Scientist: The target is a DUF4375 domain-containing protein from Bacillales: MTNEDYESVVQNATKFSDMSLPVWHLEITGKCLCELSNFDLIRCIRQDVFTDLATFEIIERIDEQNTPFYADIDSMELMEKLSSVNSDILSAYKSKLDKMIENVETNGLIDLADIWMFDEQKETYQGYINIIKSKIH

The starting nanobody, numbered sequentially along its chain, is: QVQLVESGGGLVQPRGSLRLSCAASGFTVGSAHMSWYRQAPGKEREMVSTIFAGSDRANYSDSVKGRFTISRDNAKNTVYLHMNSLKPEDTAVYYCNARDRKLNPWGQGTQVTVSS

Predicted starting complex, target first:
């Protein structure tokens, strides 16, 4: 049995959350932001539905978490999707992003990074952060 | 308790103007994403405009761009929809919505009728 890798976990989650776009859109319109799953937020970015709102909530969730990203593939996907957001939208949240990045770089990558992240995953994650930094500066 | 109350709807002639108001209580409009939606008879509810929390950024549907303007008055805890160059196609019930991490309230709506 192959270990789930990052792509496999994402593909499985997408498969299980495969409501048609109109049905899914109606369902998530009835939810507050905290009720949206990480997969809902990722789908929002991917399909450009509520992109500004999903961006706001993704920043909040990353800023609240200090967990190892290799043990939580949703957290790696959240940062990747955040880095893909249009620079106009990211720049509107510059202050919030600066705080989130400082928290991640100081609190999320210090002591826990040595025990929960492979060097390749750290480089990939930092790459997403660098993309975000370039879009908001 | 959280509440949104819309007002300012009515009957107006084509090319006329209206200003809708959405008065909020129980939360601060500046801390939420504030939206106007509308629903015409026999149609699905559609987004008209959103002004986003923590920024001055606003979105508009293509059908209203250039004619409608969303704005926020934090001192009055109220959101406005300034509607200009109104068309019969703008006839609908207009709903105010607020959305943040814990809330997704809707108002009861205000009728806008643009005579044909």
């Amino acid at each position: 049995m192959t270990n789930e890798d990052y792509e496999s976990v994402v593909q499985n989650a997408t498969k299980f959350s495969d409501m048609s776009l109109p049905v899914w859109h109606l369902e998530i319109t009835g939810k507050c932001l905290c009720e949206l799953s990480n997969f809902d937020l990722i789908r929002c970015i991917r399909q450009d539905v509520f992109t500004d709102l999903a961006t706001f909530e993704i920043i909040e969730r990353i800023d609240e978490q200090n967990t190892p990203f290799y043990a939580d593939i949703d957290s790696m996907e959240l940062m990747e999707k955040l880095s893909s957001v249009n620079s106009d939208i990211l720049s509107a949240y510059k202050s919030k992003l600066d705080k989130m990045i400082e928290n991640v770089e100081t609190n999320g990558l210090i002591d826990l990074a040595d025990i929960w992240m492979f060097d390749e995953q750290k480089e990939t994650y930092q790459g997403y952060i660098n993309i975000i930094k370039s879009k908001i500066h | 308790q959280v509440q949104l109350v819309e007002s300012g709807g009515g009957l107006v002639q084509p090319r006329g103007s209206l200003r809708l108001s959405c008065a909020a209580s129980g939360f601060t409009v500046g801390s939420a994403h504030m939206s106007w939606y509308r629903q015409a008879p026999g149609k699905e509810r559609e987004m008209v405009s959103t002004i986003f929390a923590g920024s001055d950024r606003a979105n508009y549907s293509d059908s209203v761009k250039g004619r409608f303007t969303i704005s926020r008055d934090n001192a009055k805890n109220t959101v406005y929809l300034h509607m200009n160059s109104l068309k019969p196609e703008d006839t609908a019930v207009y709903y105010c919505n607020a959305r943040d991490r814990k809330l997704n309230p809707w108002g009861q709506g205000t009728q806008v009728t643009v005579s044909s």

All structures and outcomes here are computed, so "better" reflects a prediction and never a measured affinity.

What does Arg101→Gln do in the binder's CDR3?

Colleague: Arg101 forms salt bridges with the target's Glu57 and Glu64, lies against Glu60 near Arg61, and hydrogen-bonds backbone to backbone with Cys34. The variant is a far poorer predicted binder, with no reliable placement. Glutamine is shorter and neutral, so it probably cannot satisfy that acidic patch.

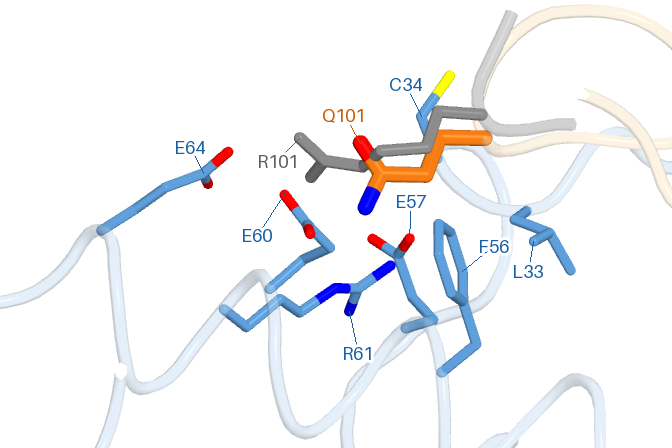
Arg101→Gln near target Glu57, Glu60 and Glu64, with the old side chain gray, the new one orange and target residues blue. Throughout, dashed lines are the polar contacts of just the one model drawn; the text goes by what most predictions agree on, which may be fewer bonds.

Scientist: Next door, Asp100 makes a backbone-to-backbone hydrogen bond with the target's Leu33. What about Asp100→Tyr?

Colleague: The modelled interaction gets much weaker, and the binding geometry becomes uncertain. Tyrosine has the same backbone groups, so the contact alone doesn't explain it. A large ring may disturb the loop.

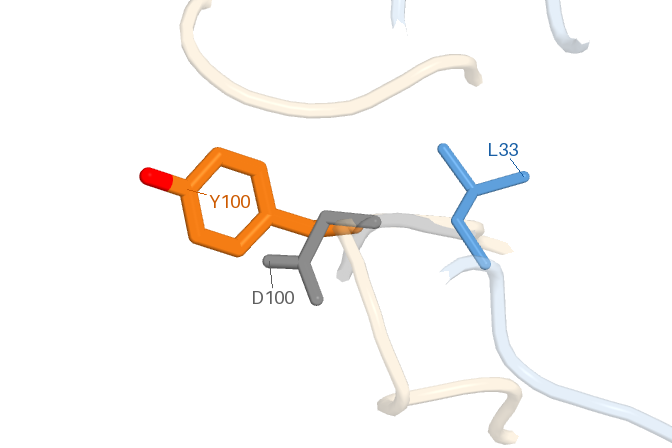
Asp100→Tyr beside target Leu33.

Scientist: And His33→Val + Gly54→Arg, in CDR1 and CDR2?

Colleague: His33 rests on the target's Leu53 and Phe56, while Gly54 only grazes its Ala92. The pair is expected to hurt badly, and no dependable complex emerges. Removing a ring or adding a bulky charge could each be responsible.

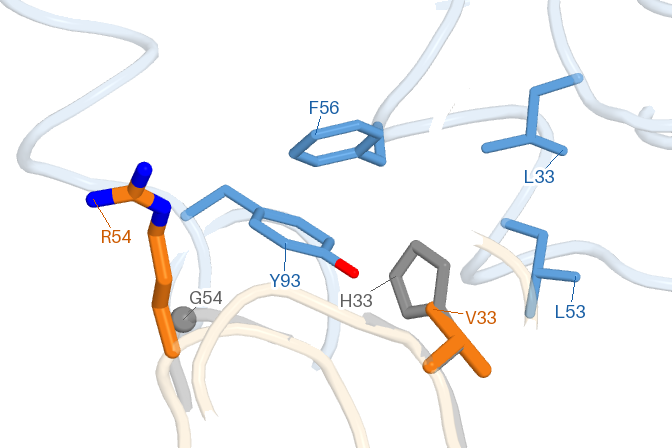
His33→Val + Gly54→Arg near target Leu53, Phe56 and Tyr93.

Scientist: How does Asp100→Trp + Asn104→Val fare?

Colleague: Asp100 pairs with the target's Leu33, and Asn104 hydrogen-bonds to the target backbone at Thr29 and Gly30 while touching Lys31 and Cys32. This is a much poorer predicted binder, with no settled position. Valine's side chain cannot hydrogen-bond and tryptophan is another large ring, so either may contribute.

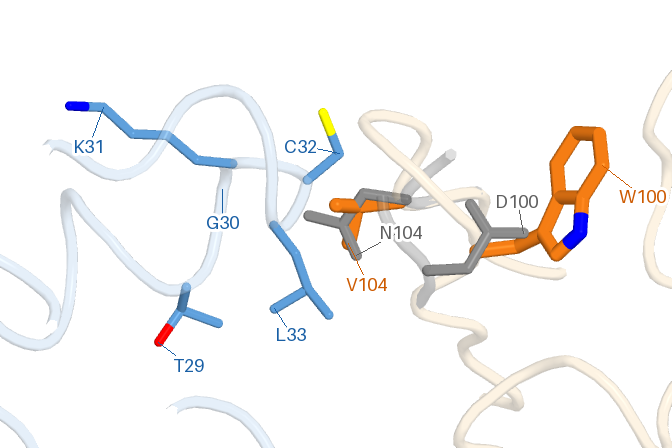
Asp100→Trp + Asn104→Val along target residues Thr29 to Leu33.

Scientist: Take Asp100→Tyr + Arg101→Ser, where the old residues bond to the target's Leu33 and Cys34 and the arginine reaches its glutamates.

Colleague: The modelled interaction weakens sharply, leaving the placement in doubt. Tyr100 is already costly alone, and a short, neutral serine evidently offers no rescue.

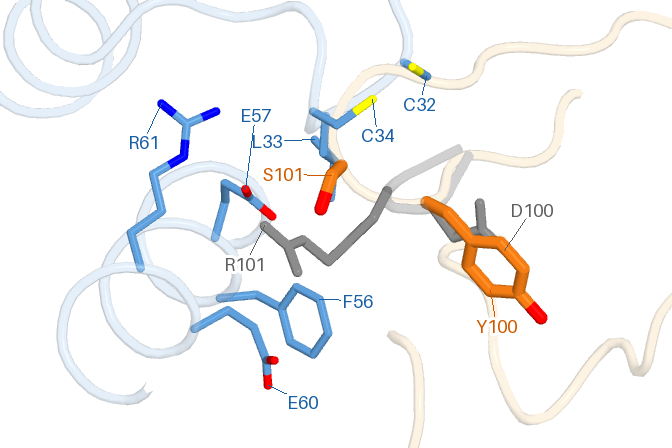
Asp100→Tyr + Arg101→Ser near target Leu33, Cys34 and Glu57.

Scientist: What happens with Gly54→Tyr + Arg101→Glu?

Colleague: Gly54 skims the target's Ala92, and Arg101 pairs with its Glu57 and Glu64. The combination is expected to hurt greatly and gives no trustworthy arrangement. A negative charge facing glutamates is the likely problem, though the tyrosine's effect cannot be separated out.

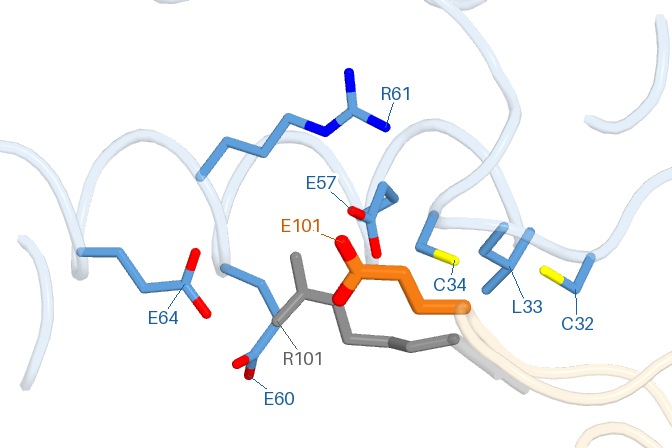
Arg101→Glu facing target Glu57, Glu60, Arg61 and Glu64.

Scientist: Asp100 has its backbone bond to the target's Leu33, and Leu103 brushes the target's Cys32. What of Asp100→Leu + Leu103→Ile?

Colleague: Predicted binding is essentially unchanged, so the starting design remains the current lead. Both contacts persist. The binder's His33 gains the target's Leu33, and its Ala53 touches target Phe56 and makes a backbone hydrogen bond to target Tyr93, while Arg101 loses target Glu60. Position 100 apparently needs no negative charge, at least alongside Ile103.

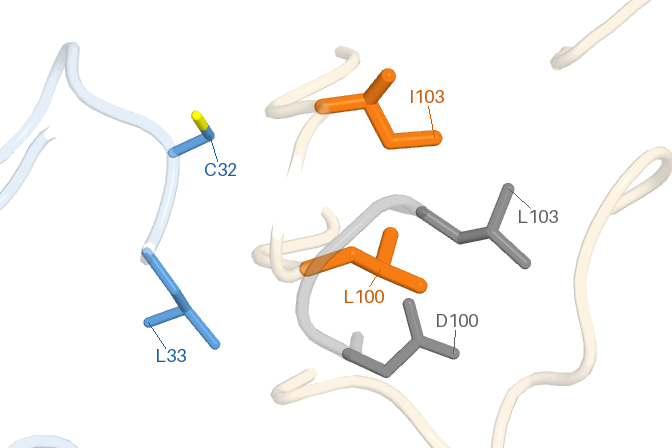
Asp100→Leu + Leu103→Ile beside target Cys32 and Leu33.

Scientist: What about His33→Phe + Gly54→Tyr?

Colleague: His33 lies against the target's Leu53 and Phe56, and Gly54 hardly meets its Ala92. This variant is a better predicted binder and becomes the current lead. Phe33 keeps the histidine's partners and adds target Asp52, while Tyr54 settles against target Phe56.

The binder's Phe52 trades target Leu53 for Tyr93, and its Ala53 forms a backbone hydrogen bond to that tyrosine. Arg57 gives up a salt bridge with target Asp52 and touches target Asp88. The new rings probably cover the hydrophobic helix face more fully, but neither earns the credit alone.

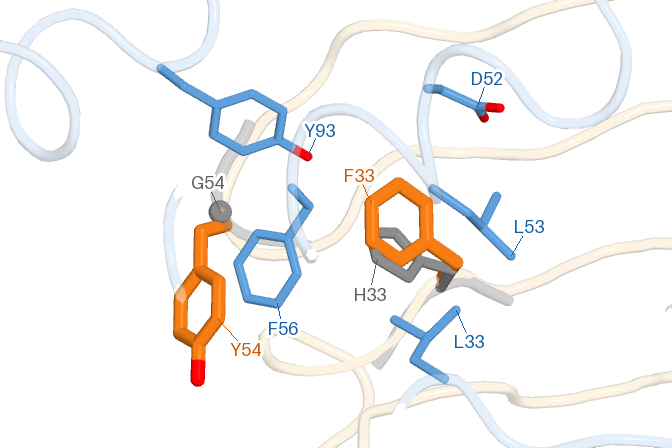
His33→Phe + Gly54→Tyr near target Asp52, Leu53, Phe56 and Tyr93.

Scientist: In the current lead, then, Phe33 spans the target's Asp52, Leu53 and Phe56. What does Phe33→Ala do?

Colleague: It is expected to hurt a great deal. Ala33 retains only Leu53, and the binder shifts. Its Phe52 and Ala53 lose their contacts with target Tyr93, and Arg57 leaves target Asp88. The ring seems both to fill space and to position CDR2.

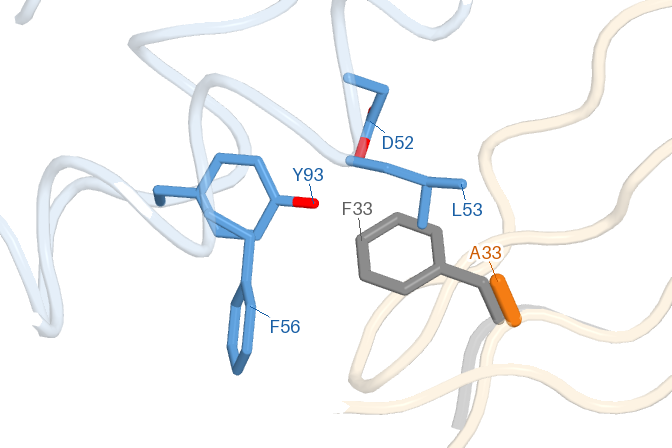
Phe33→Ala near target Asp52, Leu53 and Phe56.

Scientist: And Phe52→Val + Asp100→Glu?

Colleague: The binder's Phe52 sits against the target's Asp52, Ala92 and Tyr93, while Asp100 bonds to target Leu33. The modelled interaction gets far weaker, without a credible docking position. Valine probably cannot bridge those helices as the ring does, but the glutamate may share the blame.

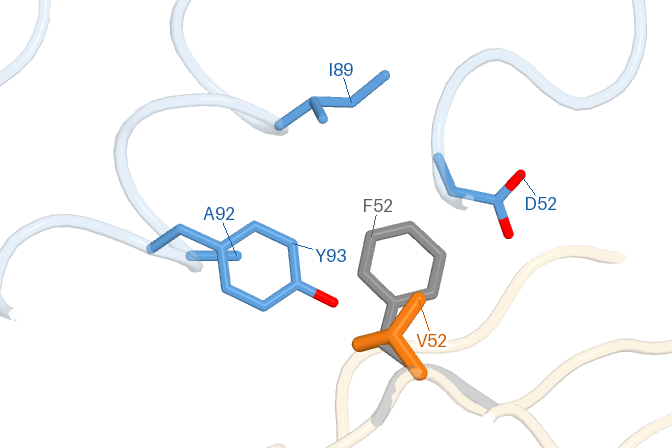
Phe52→Val near target Asp52, Ile89, Ala92 and Tyr93.

Scientist: How about Phe33→Met, at the site touching the target's Asp52, Leu53 and Phe56?

Colleague: That makes a far poorer predicted binder, whose placement is unreliable. Methionine is sizeable and hydrophobic, so those properties seem insufficient. A flat, rigid ring probably fits better.

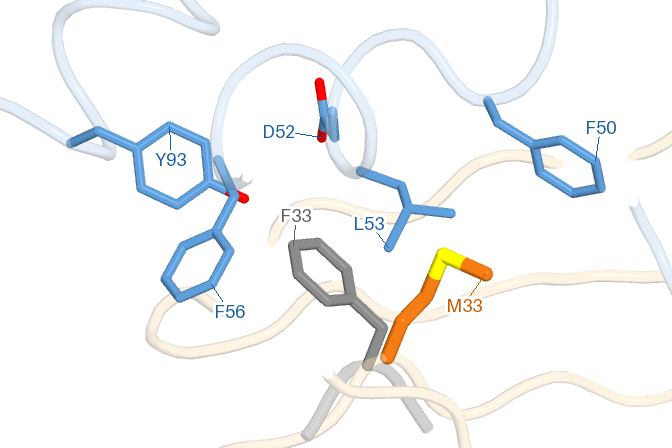
Phe33→Met near target Phe50, Leu53 and Phe56.

Scientist: What does Arg101→Phe do?

Colleague: In the current lead, Arg101 forms salt bridges with the target's Glu57, Glu60 and Glu64, leans on Phe56 and keeps its backbone bond to Cys34. The replacement is expected to hurt severely, and the complex is poorly defined. A ring might suit the target's Phe56, but it cannot offset the glutamates' charge.

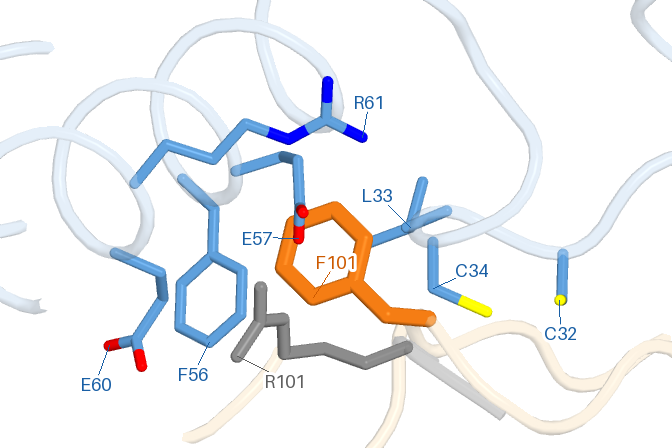
Arg101→Phe near target Phe56, Glu57 and Glu60.

Scientist: And Arg101→Tyr, at that same position among the target's glutamates?

Colleague: The modelled interaction is again much weaker, with no clear binding mode. A hydroxyl can donate a hydrogen bond, but apparently that is no substitute for a long, positive side chain.

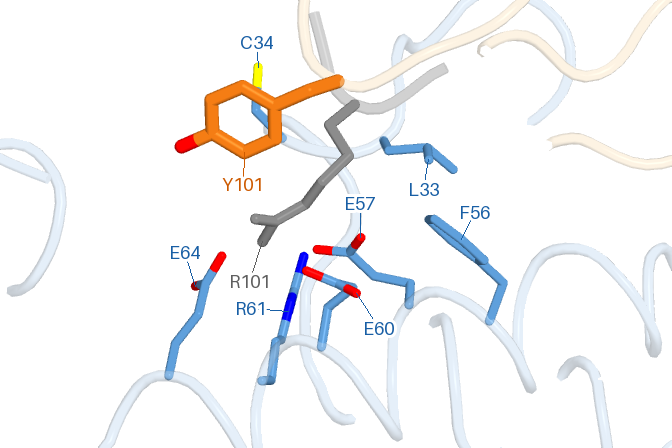
Arg101→Tyr near target Glu57, Glu60 and Glu64.

Scientist: What comes of Arg99→Ile + Asp100→Glu?

Colleague: Arg99 hydrogen-bonds to the target backbone at Ile28 and Lys31 and touches Thr29 and Leu53, while Asp100 pairs with target Leu33. This is a much poorer predicted binder and cannot be placed with confidence. Isoleucine lacks arginine's hydrogen-bond donors, a plausible cause, although Glu100 again complicates the reading.

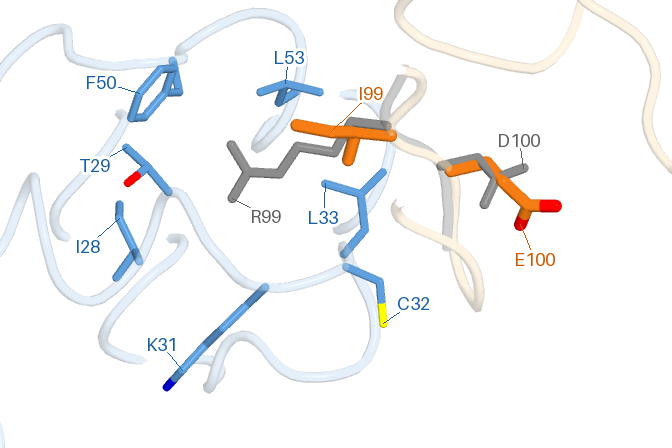
Arg99→Ile + Asp100→Glu near target Ile28, Lys31, Leu33 and Leu53.

Scientist: What about Arg99→Gln alone, where arginine reaches the backbone of the target's Ile28 and Lys31?

Colleague: Expect it to hurt considerably. Gln99 keeps the bond to target Lys31 and touches Leu33 and Leu53, but loses Ile28 and Thr29. The binder's Phe52 and Ala53 let go of target Tyr93, and Arg57 moves from target Asp88 to Ile89 and a salt bridge with Asp52. Arginine's reach and branched, charged tip probably secure the target loop in a way glutamine cannot.

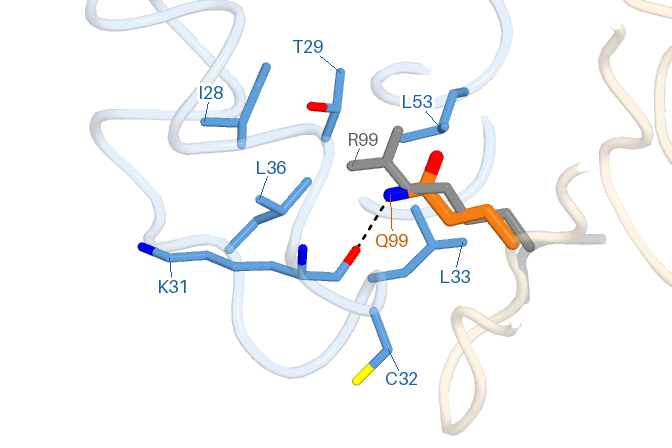
Arg99→Gln near target Ile28, Thr29, Lys31 and Leu53.

Scientist: How does Phe33→Ser + Tyr54→Gly turn out?

Colleague: Both rings touch the target's Phe56, and Phe33 also covers its Asp52 and Leu53. The modelled interaction gets weaker. Ser33 only grazes target Leu53, and Gly54 just skims target Ala92 and Tyr93. The binder's Phe52 and Ala53 lose Tyr93, and Arg57 swaps target Asp88 for the Asp52 salt bridge. Lost aromatic packing is the likely cost, though the contacts don't explain why it is milder than with Phe33→Ala.

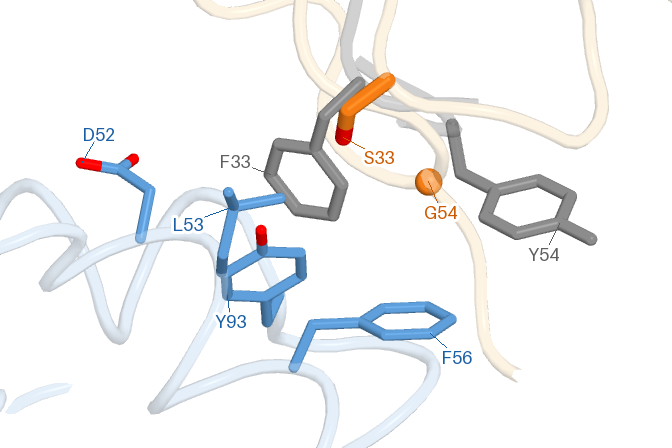
Phe33→Ser + Tyr54→Gly near target Leu53, Phe56 and Tyr93.

Scientist: In CDR2, Arg57 rests against the target's Asp88 and Ala92. What does Arg57→Tyr do?

Colleague: It is expected to help, and this variant becomes the current lead. Tyr57 has the same partners. Elsewhere, Arg101 loses its packing against target Phe56 and Glu60, and Asn104 its bond to target Gly30, so the contacts don't readily explain the gain. Arg57 had no salt bridge left to lose, and a rigid ring may lie better on that helix.

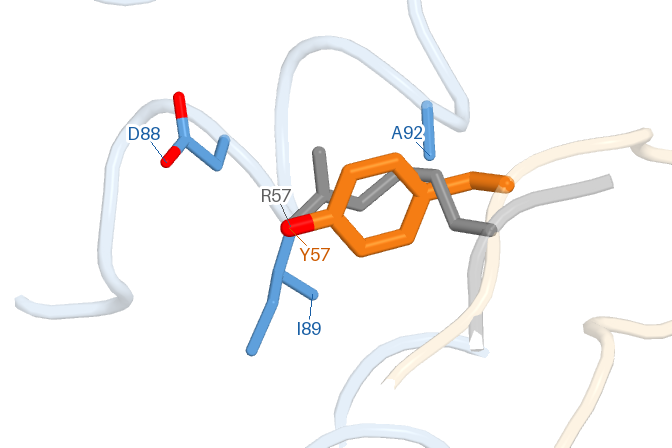
Arg57→Tyr near target Asp88, Ile89 and Ala92.

Scientist: And Ser55→Asn, where serine lightly touches the target's Ala92 and Tyr93?

Colleague: The variant is a poorer predicted binder, so the current lead stands. Asn55 hydrogen-bonds to the backbone of target Ala92, while Arg101 regains target Glu60 and Asn104 touches target Cys32. Those additions don't account for the decline. Perhaps the larger side chain strains the CDR2 turn.

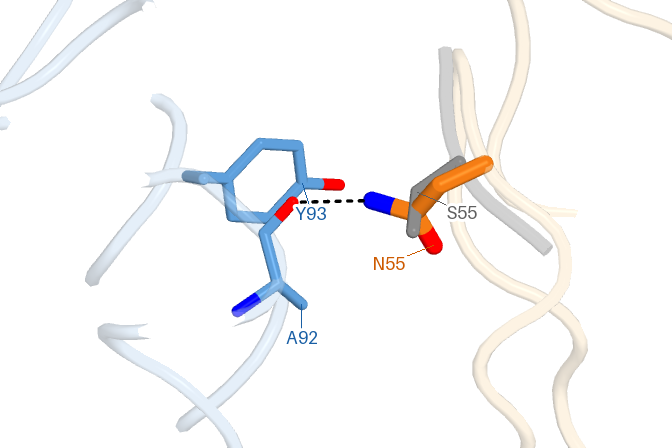
Ser55→Asn beside target Ala92 and Tyr93.

Scientist: Which design comes out best overall?

Colleague: The one carrying His33→Phe + Gly54→Tyr + Arg57→Tyr, a far better predicted binder than the start, with a confidently modelled interface: QVQLVESGGGLVQPRGSLRLSCAASGFTVGSAFMSWYRQAPGKEREMVSTIFAYSDYANYSDSVKGRFTISRDNAKNTVYLHMNSLKPEDTAVYYCNARDRKLNPWGQGTQVTVSS

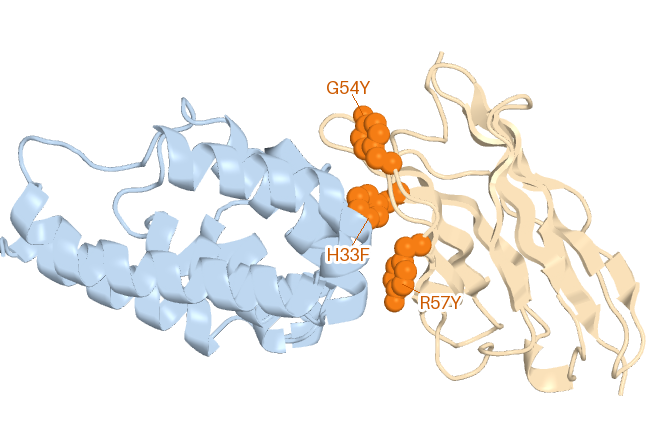
The final complex, with the target pale blue, the binder pale orange and the side chains that differ from the start as orange spheres.

Scientist: So what does this target want from a binder?

Colleague: The predictions favor aromatic rings against its helices and arginines in CDR3. The binder's Phe33 covers target Asp52, Leu53, Phe56 and Tyr93, and its Phe52 reaches target Asp52, Ile89, Ala92 and Tyr93. Tyr54 meets target Phe56, Tyr57 lies on target Asp88 and Ala92, and the backbone of Ala53 bonds to target Tyr93.

In CDR3, they favor Arg99 for hydrogen bonds to the backbone of target Ile28 and Lys31, and Arg101 for salt bridges with target Glu57 and Glu64. The backbone at binder positions 100 and 101 pairs with target Leu33 and Cys34. Asn104 also bonds to that target loop, though neither it nor Phe52 is ever replaced alone.

They argue against removing either arginine, putting small or flexible side chains at binder position 33, placing a large ring at 100, or enlarging Ser55 to asparagine. An extra hydrogen bond or salt bridge does not by itself make a better predicted binder.